# Side-chain swaps in a minibinder against a Sua5-family translation factor

The target is a translation factor of the Sua5/YciO/YrdC/YwlC family from Candidatus Vesicomyosocius.

Target sequence: MVKLLEIHPKNPQIRLLEQVADELRRGAVIVYPTDSGYALGATLGNKNGLERIRCIRNLSKQHYFTLMMRDLAHIGEYAKLDNISFRLLKRILPGSYTFVLQGTRDVPNRLLHAKKKTIGFRVSNHGLVQALLDVLNEPIINTSLIIKDCEFFDIDDVYDSLEKRVDVIIDGGYCPLEPTTVIDLSLSSINIIRQGAGDISLII

Starting binder sequence: MSFDDLETFSDYFIDDPLYPDELLGELAALRARYDAEAARDPPDEAAQDEIVREFQALYERMQAAFLRR

Co-folded model of the target and the binder:
């Protein structure tokens, strides 16, 4: 029922990533490794997948997901970027950052903050993530796999908790939780909301 | 920290299970006070300044707890 795929994090097998991309296009919810831990993912248009992810994480309707993006150029399709934001992103991406930006009309309204029209964006350093996005050729709706009182560093724990709740589990090996630094760029200024794994000395 | 920084922080992190429940409860209570003062016309600047000071203290505790996890 669930597909468990072992994919090398540094030299990912393209044939396996093509299978994952096909499942994503068919509306799969996946678990995949990132530089900040294992995460849940679905394609941008996958409304049912989004609701499944909310149930798995026990999230409210107001929870703000992130878009896992291929590169800075693709962020420009989905986010409103001023010159200050563009220069910062060009300097520090890829990295362990989540950037809050106003979305363009290419972001479905259900993913945007109802009032502020913002959403988080990431460009991950993780080679498997980069290769998956190259094959998929669209963003992934992303949230870290965090459940109260559970740890998901090892694939056995991921499988035991999620094998009946997701469609694909990517085994990328040991993947500790290292949440990103969150930066709000949506108000034409640089506002660090939460210091995480991303080095803030490069921003200040 | 500004008065509006509380709104932004709570919008993203009020439901975040990486924070202890006690601190999330304090954030929720402070957000409720924020909402009440943000609705005042005219603004009560002294009340807003007090909320900002409380938020700064809470933010530092939440950041420390987040980094120690």
């Amino acid at each position: 029922m669930v597909k468990l795929l072992e994919i090398h994090p540094k030299n990912p097998q393209i044939r396996l990533l093509e299978q994952v991309a096909d499942e994503l296009r068919r509306g799969a919810v996946i678990v995949y490794p990132t530089d900040s831990g294992y995460a849940l993912g679905a394609t941008l248009g996958n409304k049912n997948g989004l609701e499944r992810i909310r149930c798995i994480r026990n999230l409210s309707k107001q929870h703000y997901f992130t878009l896992m993006m291929r590169d800075l150029a693709h962020i420009g399709e989905y986010a409103k970027l001023d010159n200050i934001s563009f220069r910062l992103l060009k300097r520090i991406l890829p990295g362990s950052y989540t950037f809050v930006l106003q979305g363009t009309r290419d972001v479905p309204n259900r993913l945007l903050h109802a009032k502020k029209k913002t959403i988080g964006f990431r460009v991950s350093n993780h080679g498997l993530v980069q290769a998956l996005l190259d094959v998929l050729n669209e963003p992934i709706i992303n949230t870290s796999l965090i459940i109260k009182d559970c740890e998901f560093f090892d694939i056995d724990d991921v499988y035991d908790s999620l094998e009946k709740r997701v469609d694909v589990i990517i085994d990328g090996g040991y993947c500790p939780l290292e949440p990103t630094t969150v930066i709000d760029l949506s108000l034409s200024s640089i506002n660090i909301i939460r210091q995480g794994a991303g080095d803030i000395s490069l921003i200040i | 920290m500004s008065f509006d920084d509380l709104e932004t922080f709570s919008d993203y992190f009020i439901d975040d299970p990486l924070y202890p429940d006690e601190l999330l409860g304090e954030l929720a209570a402070l957000r409720a006070r924020y909402d009440a003062e943000a609705a005042r016309d005219p603004p009560d600047e002294a009340a807003q300044d007090e909320i900002v000071r409380e938020f700064q203290a809470l933010y530092e505790r939440m950041q420390a707890a987040f980094l120690r996890r």

All structures and changes in binding described here are computational predictions, not laboratory measurements.

## F13L/P17W

The double swap F13L/P17W is disfavored by the calculation relative to the starting design. Phe13, in the binder's first helix, rests against target Val182, Ile193 and Arg194, whereas the smaller leucine makes no lasting contact. In the following loop, Trp17 keeps proline's contact with target Ile146 and adds Leu177. Losing the phenyl ring is a plausible cause, although the two swaps are not separated here.

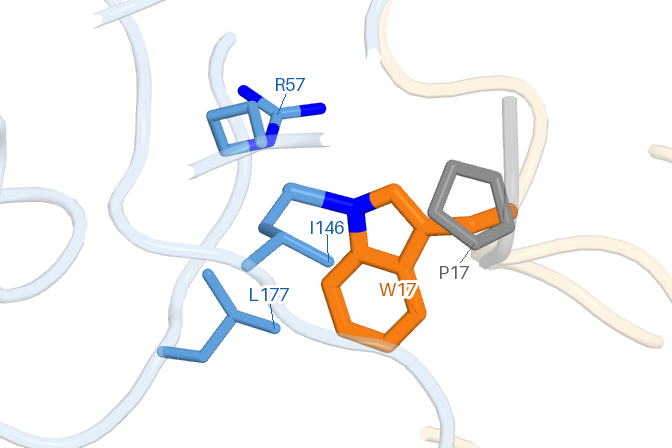
P17W near target Arg57, Ile146 and Leu177, with the old side chain in gray, the new one in orange and target residues in blue. Only one of the repeated predictions is pictured each time, with dashes for its possible hydrogen bonds; the discussion ignores those that don't recur across predictions.

## D11K/F66L

D11K/F66L is predicted to be deleterious. Asp11, in the first helix, hydrogen-bonds to target His113 and forms a salt bridge with Lys116. Lysine gives up both, instead lying against target Gln62, Tyr64 and His113 and pairing its backbone with that of Tyr64. In the third helix, Leu66 retains phenylalanine's contact with target Arg194 but loses Pro179. Either the charge reversal or the smaller side chain could be responsible.

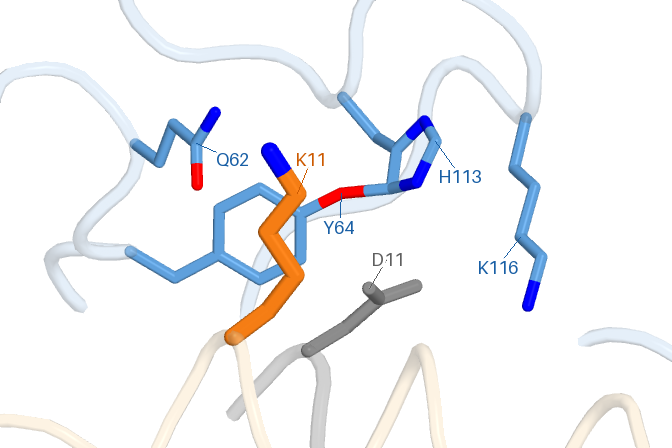
D11K with target Gln62, Tyr64, His113 and Lys116.

## D21Q/R69L

The calculation strongly disfavors D21Q/R69L. Asp21, in the second helix, forms a salt bridge with target Lys148, and the terminal Arg69 leans on target Pro179. Neither replacement holds a contact with the target. Binder Leu18 also loses target Ile146, and Phe66 exchanges Arg194 for Gly196. The missing charge pair may matter, but its share of the penalty is unknown.

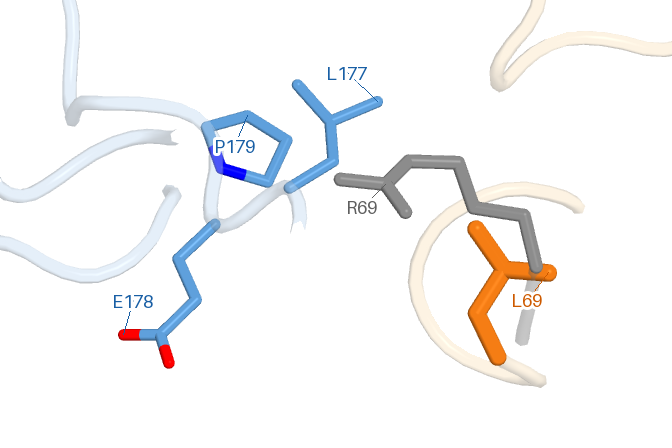
R69L beside target Leu177, Glu178 and Pro179.

## F66M

On its own, F66M is predicted to be neutral, so the starting design remains the running best. Methionine, long and nonpolar, covers target Pro179 and Arg194 as phenylalanine does, suggesting that a ring is not essential. Binder Arg69 loses its contact with Pro179 at no apparent cost.

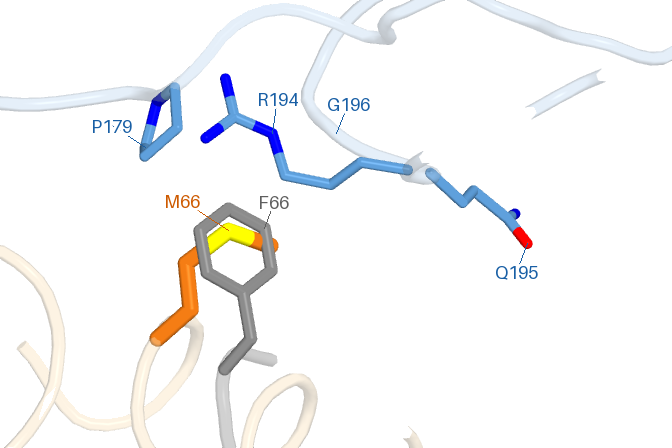
F66M with target Pro179, Arg194, Gln195 and Gly196.

## F9W/F66Y

Combining F9W with F66Y is disfavored. In the first helix, Trp9 settles against target Ile193, which Phe9 only grazes, while Tyr66 keeps target Pro179 but loses Arg194. Binder Phe13 also parts from target Val182, and binder Tyr59 loses its hydrogen bond to the Ile193 backbone. The added bulk may displace neighboring side chains, though neither swap can be singled out.

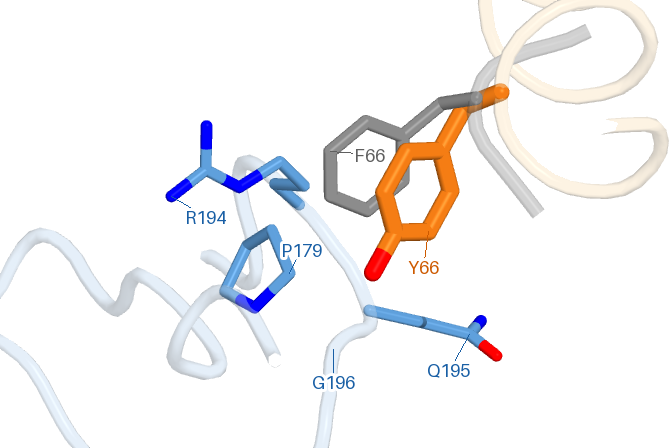
F66Y alongside target Pro179, Arg194, Gln195 and Gly196.

## P17Y

A deleterious effect is predicted for P17Y. Tyrosine leaves target Ile146, proline's partner, for Leu177 and Pro179. Binder Leu18 loses Pro179, and Phe13 trades its packing against target Arg194 for a hydrogen bond from its own backbone. Both variants with a large aromatic residue at position 17 fare worse, consistent with a loop that suits compact, rigid proline.

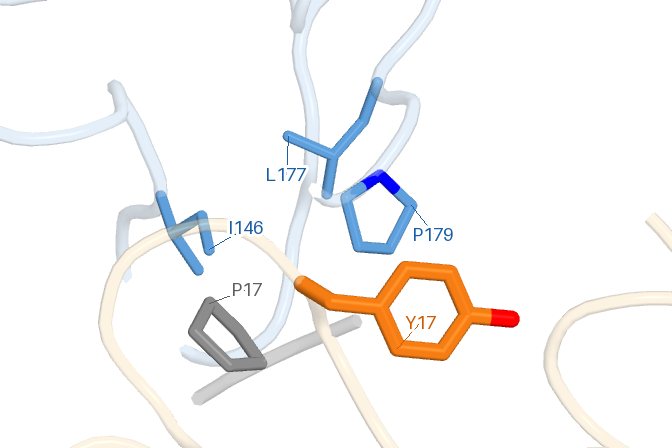
P17Y with target Ile146, Leu177 and Pro179, the old binder superimposed on the new pose.

## Y59F

Y59F leaves predicted binding essentially unchanged and is not kept. Binder Tyr59, in the third helix, hydrogen-bonds to the backbone of target Ile193. Phenylalanine lacks the hydroxyl but rests its ring against that residue, so nonpolar contact may compensate for the lost bond.

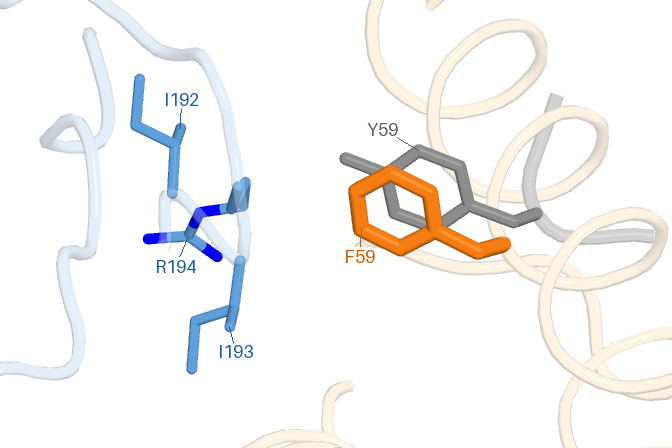
Y59F next to target Ile192, Ile193 and Arg194.

## Q63L

The swap Q63L is disfavored by the calculation. Binder Gln63, one helical turn further on, hydrogen-bonds to the backbone of target Gln195. Leucine has no polar group to offer and only brushes that residue. Unlike at position 59, little packing replaces the bond, which probably explains the penalty.

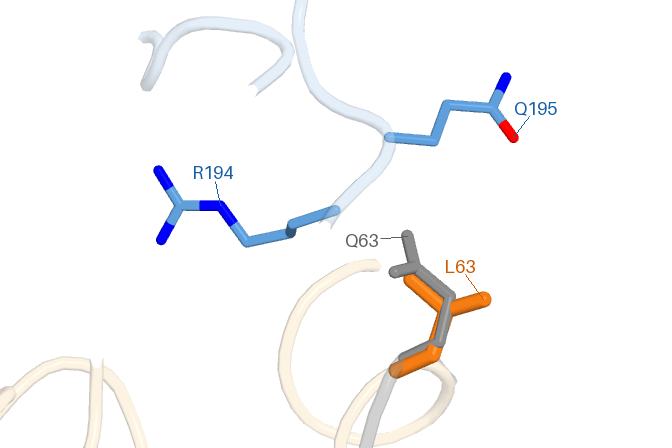
Q63L near target Arg194 and Gln195.

## D5H/Y12F

D5H/Y12F, with both swaps in the first helix, is predicted to be beneficial and becomes the running best. Asp5 hydrogen-bonds to target Asn191, whereas histidine lies against both Asn191 and Leu187. Tyr12 contacts target Tyr64 and Val100 and hydrogen-bonds to Thr118. Phenylalanine gives up that bond but extends its contacts to Thr98, Val182 and Ile193. Removing the hydroxyl plausibly lets the ring fit this largely nonpolar patch better, although His5 may also contribute.

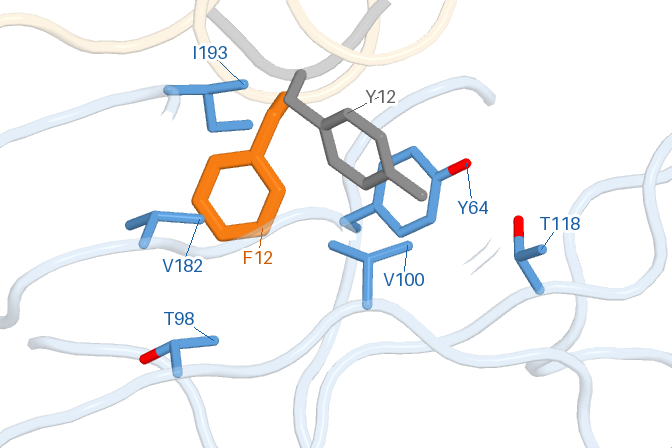
Y12F among target Tyr64, Thr98, Val100, Thr118, Val182 and Ile193.

## F66N

Added to the new running best, F66N is strongly disfavored. Phe66 covers target Pro179, Arg194 and Gly196, while the short, polar asparagine only skims this surface. The salt bridge between binder Asp16 and target Arg194 disappears, as does the contact of binder Leu18 with Pro179. Given that methionine is tolerated, the position appears to need nonpolar bulk.

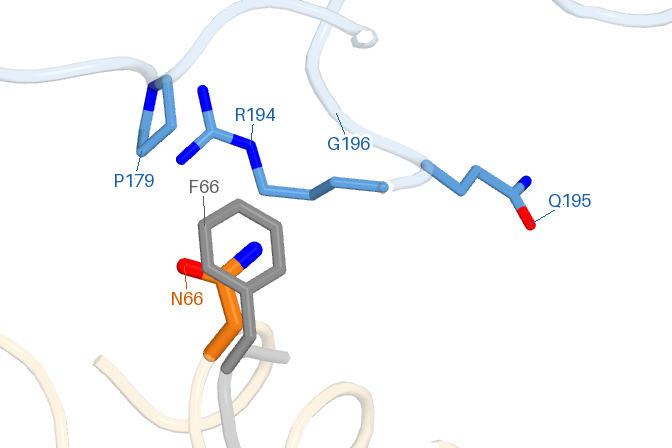
F66N with target Pro179, Arg194, Gln195 and Gly196.

## D11V

The calculation disfavors D11V. In the running best, Asp11 touches target Tyr64 and hydrogen-bonds to His113. Valine loses that bond, though it contacts target Gln62 and Tyr64 and pairs its backbone with that of Tyr64, as lysine does. These gains are evidently not enough, perhaps because a branched, nonpolar residue suits these polar surroundings poorly.

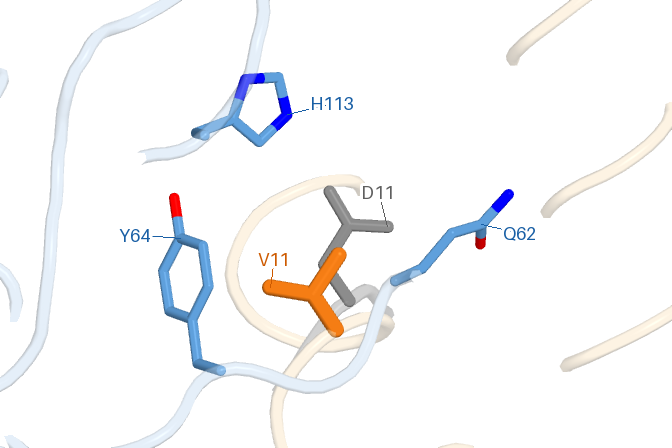
D11V beside target Gln62, Tyr64 and His113.

## F12E/L67I

F12E/L67I is predicted to be severely deleterious, and the binder can no longer be placed reliably on the target. Leu67, in the third helix, only grazes target Gln195, whereas Phe12 nestles among Tyr64, Thr98, Val100, Val182 and Ile193. Putting a negative charge into that patch is the likelier cause, but neither swap is tested alone.

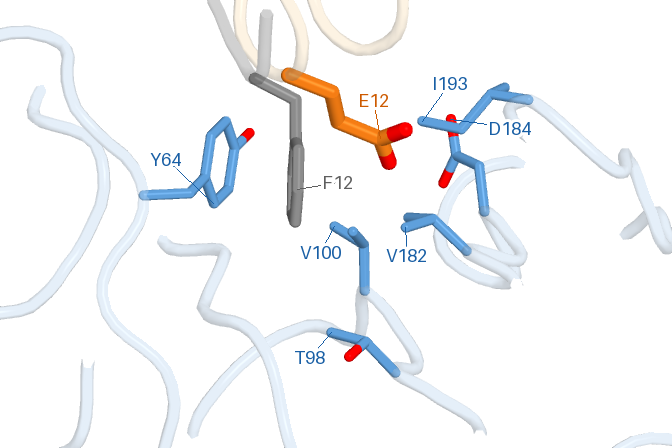
F12E with target Tyr64, Thr98, Val100, Val182, Asp184 and Ile193, the variant superimposed on the earlier design's pose.

## F13V

The single swap F13V is also heavily disfavored, again leaving the binding geometry uncertain. Valine is presumably too short to span target Val182, Ile193 and Arg194 as the phenyl ring does. Together with the contacts lost by leucine, this suggests that hydrophobicity is insufficient at position 13 without size and reach.

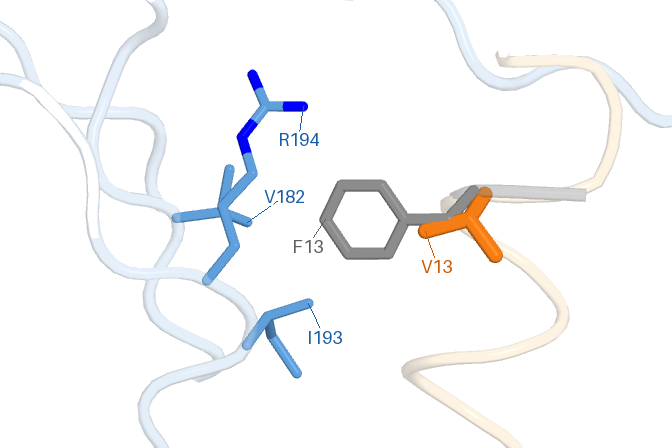
F13V near target Val182, Ile193 and Arg194.

## D11N

D11N is favored by the calculation and joins D5H/Y12F in the running best. Asn11 gives up aspartate's hydrogen bond to target His113, contacts Gln62 and Tyr64, and uses its backbone to hydrogen-bond with target His63 and the Tyr64 backbone. Nearby, binder Asp4 gains a salt bridge with target Lys116, despite approaching the like-charged Asp184, and binder His5 shifts to target Ile193.

Lysine and valine make the same backbone bond to Tyr64, so that bond alone cannot explain the gain. A small, neutral, polar side chain may let the helix settle more favorably here.

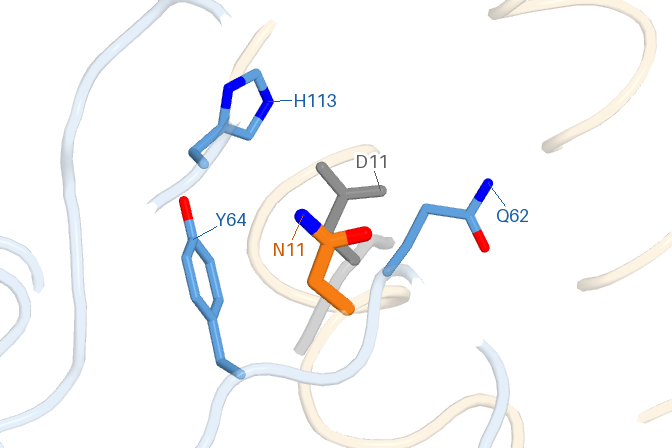
D11N with target Gln62, Tyr64 and His113.

## M1L/Y59H

For M1L/Y59H the prediction is neutral, and neither swap is kept. The binder's terminal Met1 has no lasting target contact, and leucine only brushes target Asn191, Ile192 and Ile193. In the running best, Tyr59 both lies against Ile193 and hydrogen-bonds to its backbone. Histidine preserves just the bond, again suggesting some latitude at this position.

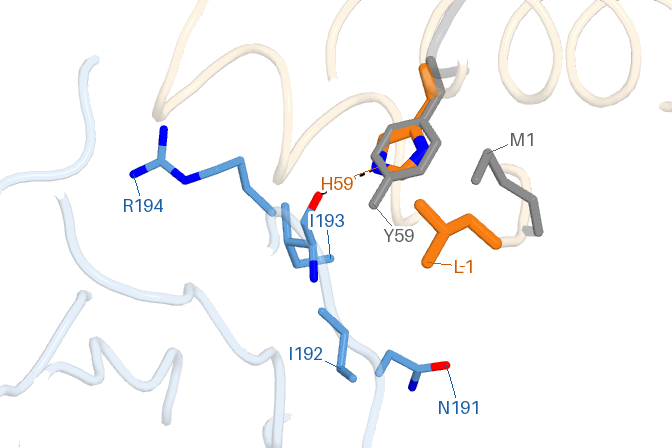
Y59H and M1L with target Asn191, Ile192, Ile193 and Arg194.

## The final design and the target's preferences

The best design overall carries D5H/D11N/Y12F. It is predicted to bind far better than the starting design, with a confidently modelled interface.

Final binder sequence: MSFDHLETFSNFFIDDPLYPDELLGELAALRARYDAEAARDPPDEAAQDEIVREFQALYERMQAAFLRR

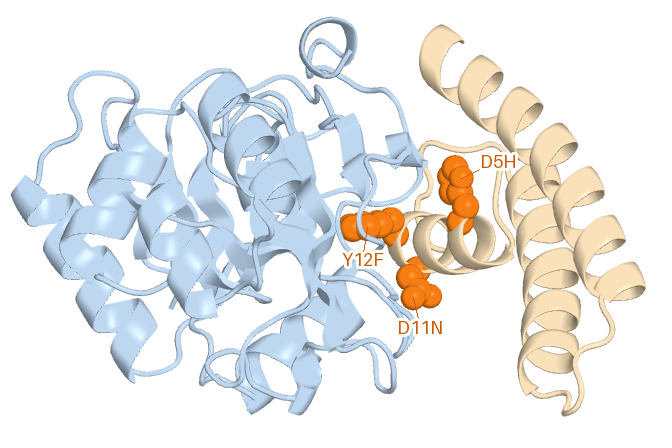
The final complex, with the target in pale blue, the binder in pale orange and the side chains that differ from the start as orange spheres.

The predictions favor a nonpolar core on the binder's first helix, with Phe12 against target Tyr64, Thr98, Val100 and Val182, and Phe13 against Val182 and Arg194. A second anchor, binder position 66, needs a large nonpolar side chain such as phenylalanine or methionine over target Pro179 and Arg194.

Around these anchors, the calculation prefers binder Asn11 beside target Gln62 and Tyr64, Pro17 against target Ile146, and Gln63 bonded to the target's Gln195 backbone. Binder position 59 accepts several ring side chains. The case for His5, and for the salt bridge from Asp21 to target Lys148, rests only on double swaps.

The swaps to avoid, by these predictions, are those that shrink position 13, put a small polar residue at 66, place a bulky ring at 17, or make 11 or 63 nonpolar. A charge at position 12 is probably harmful as well.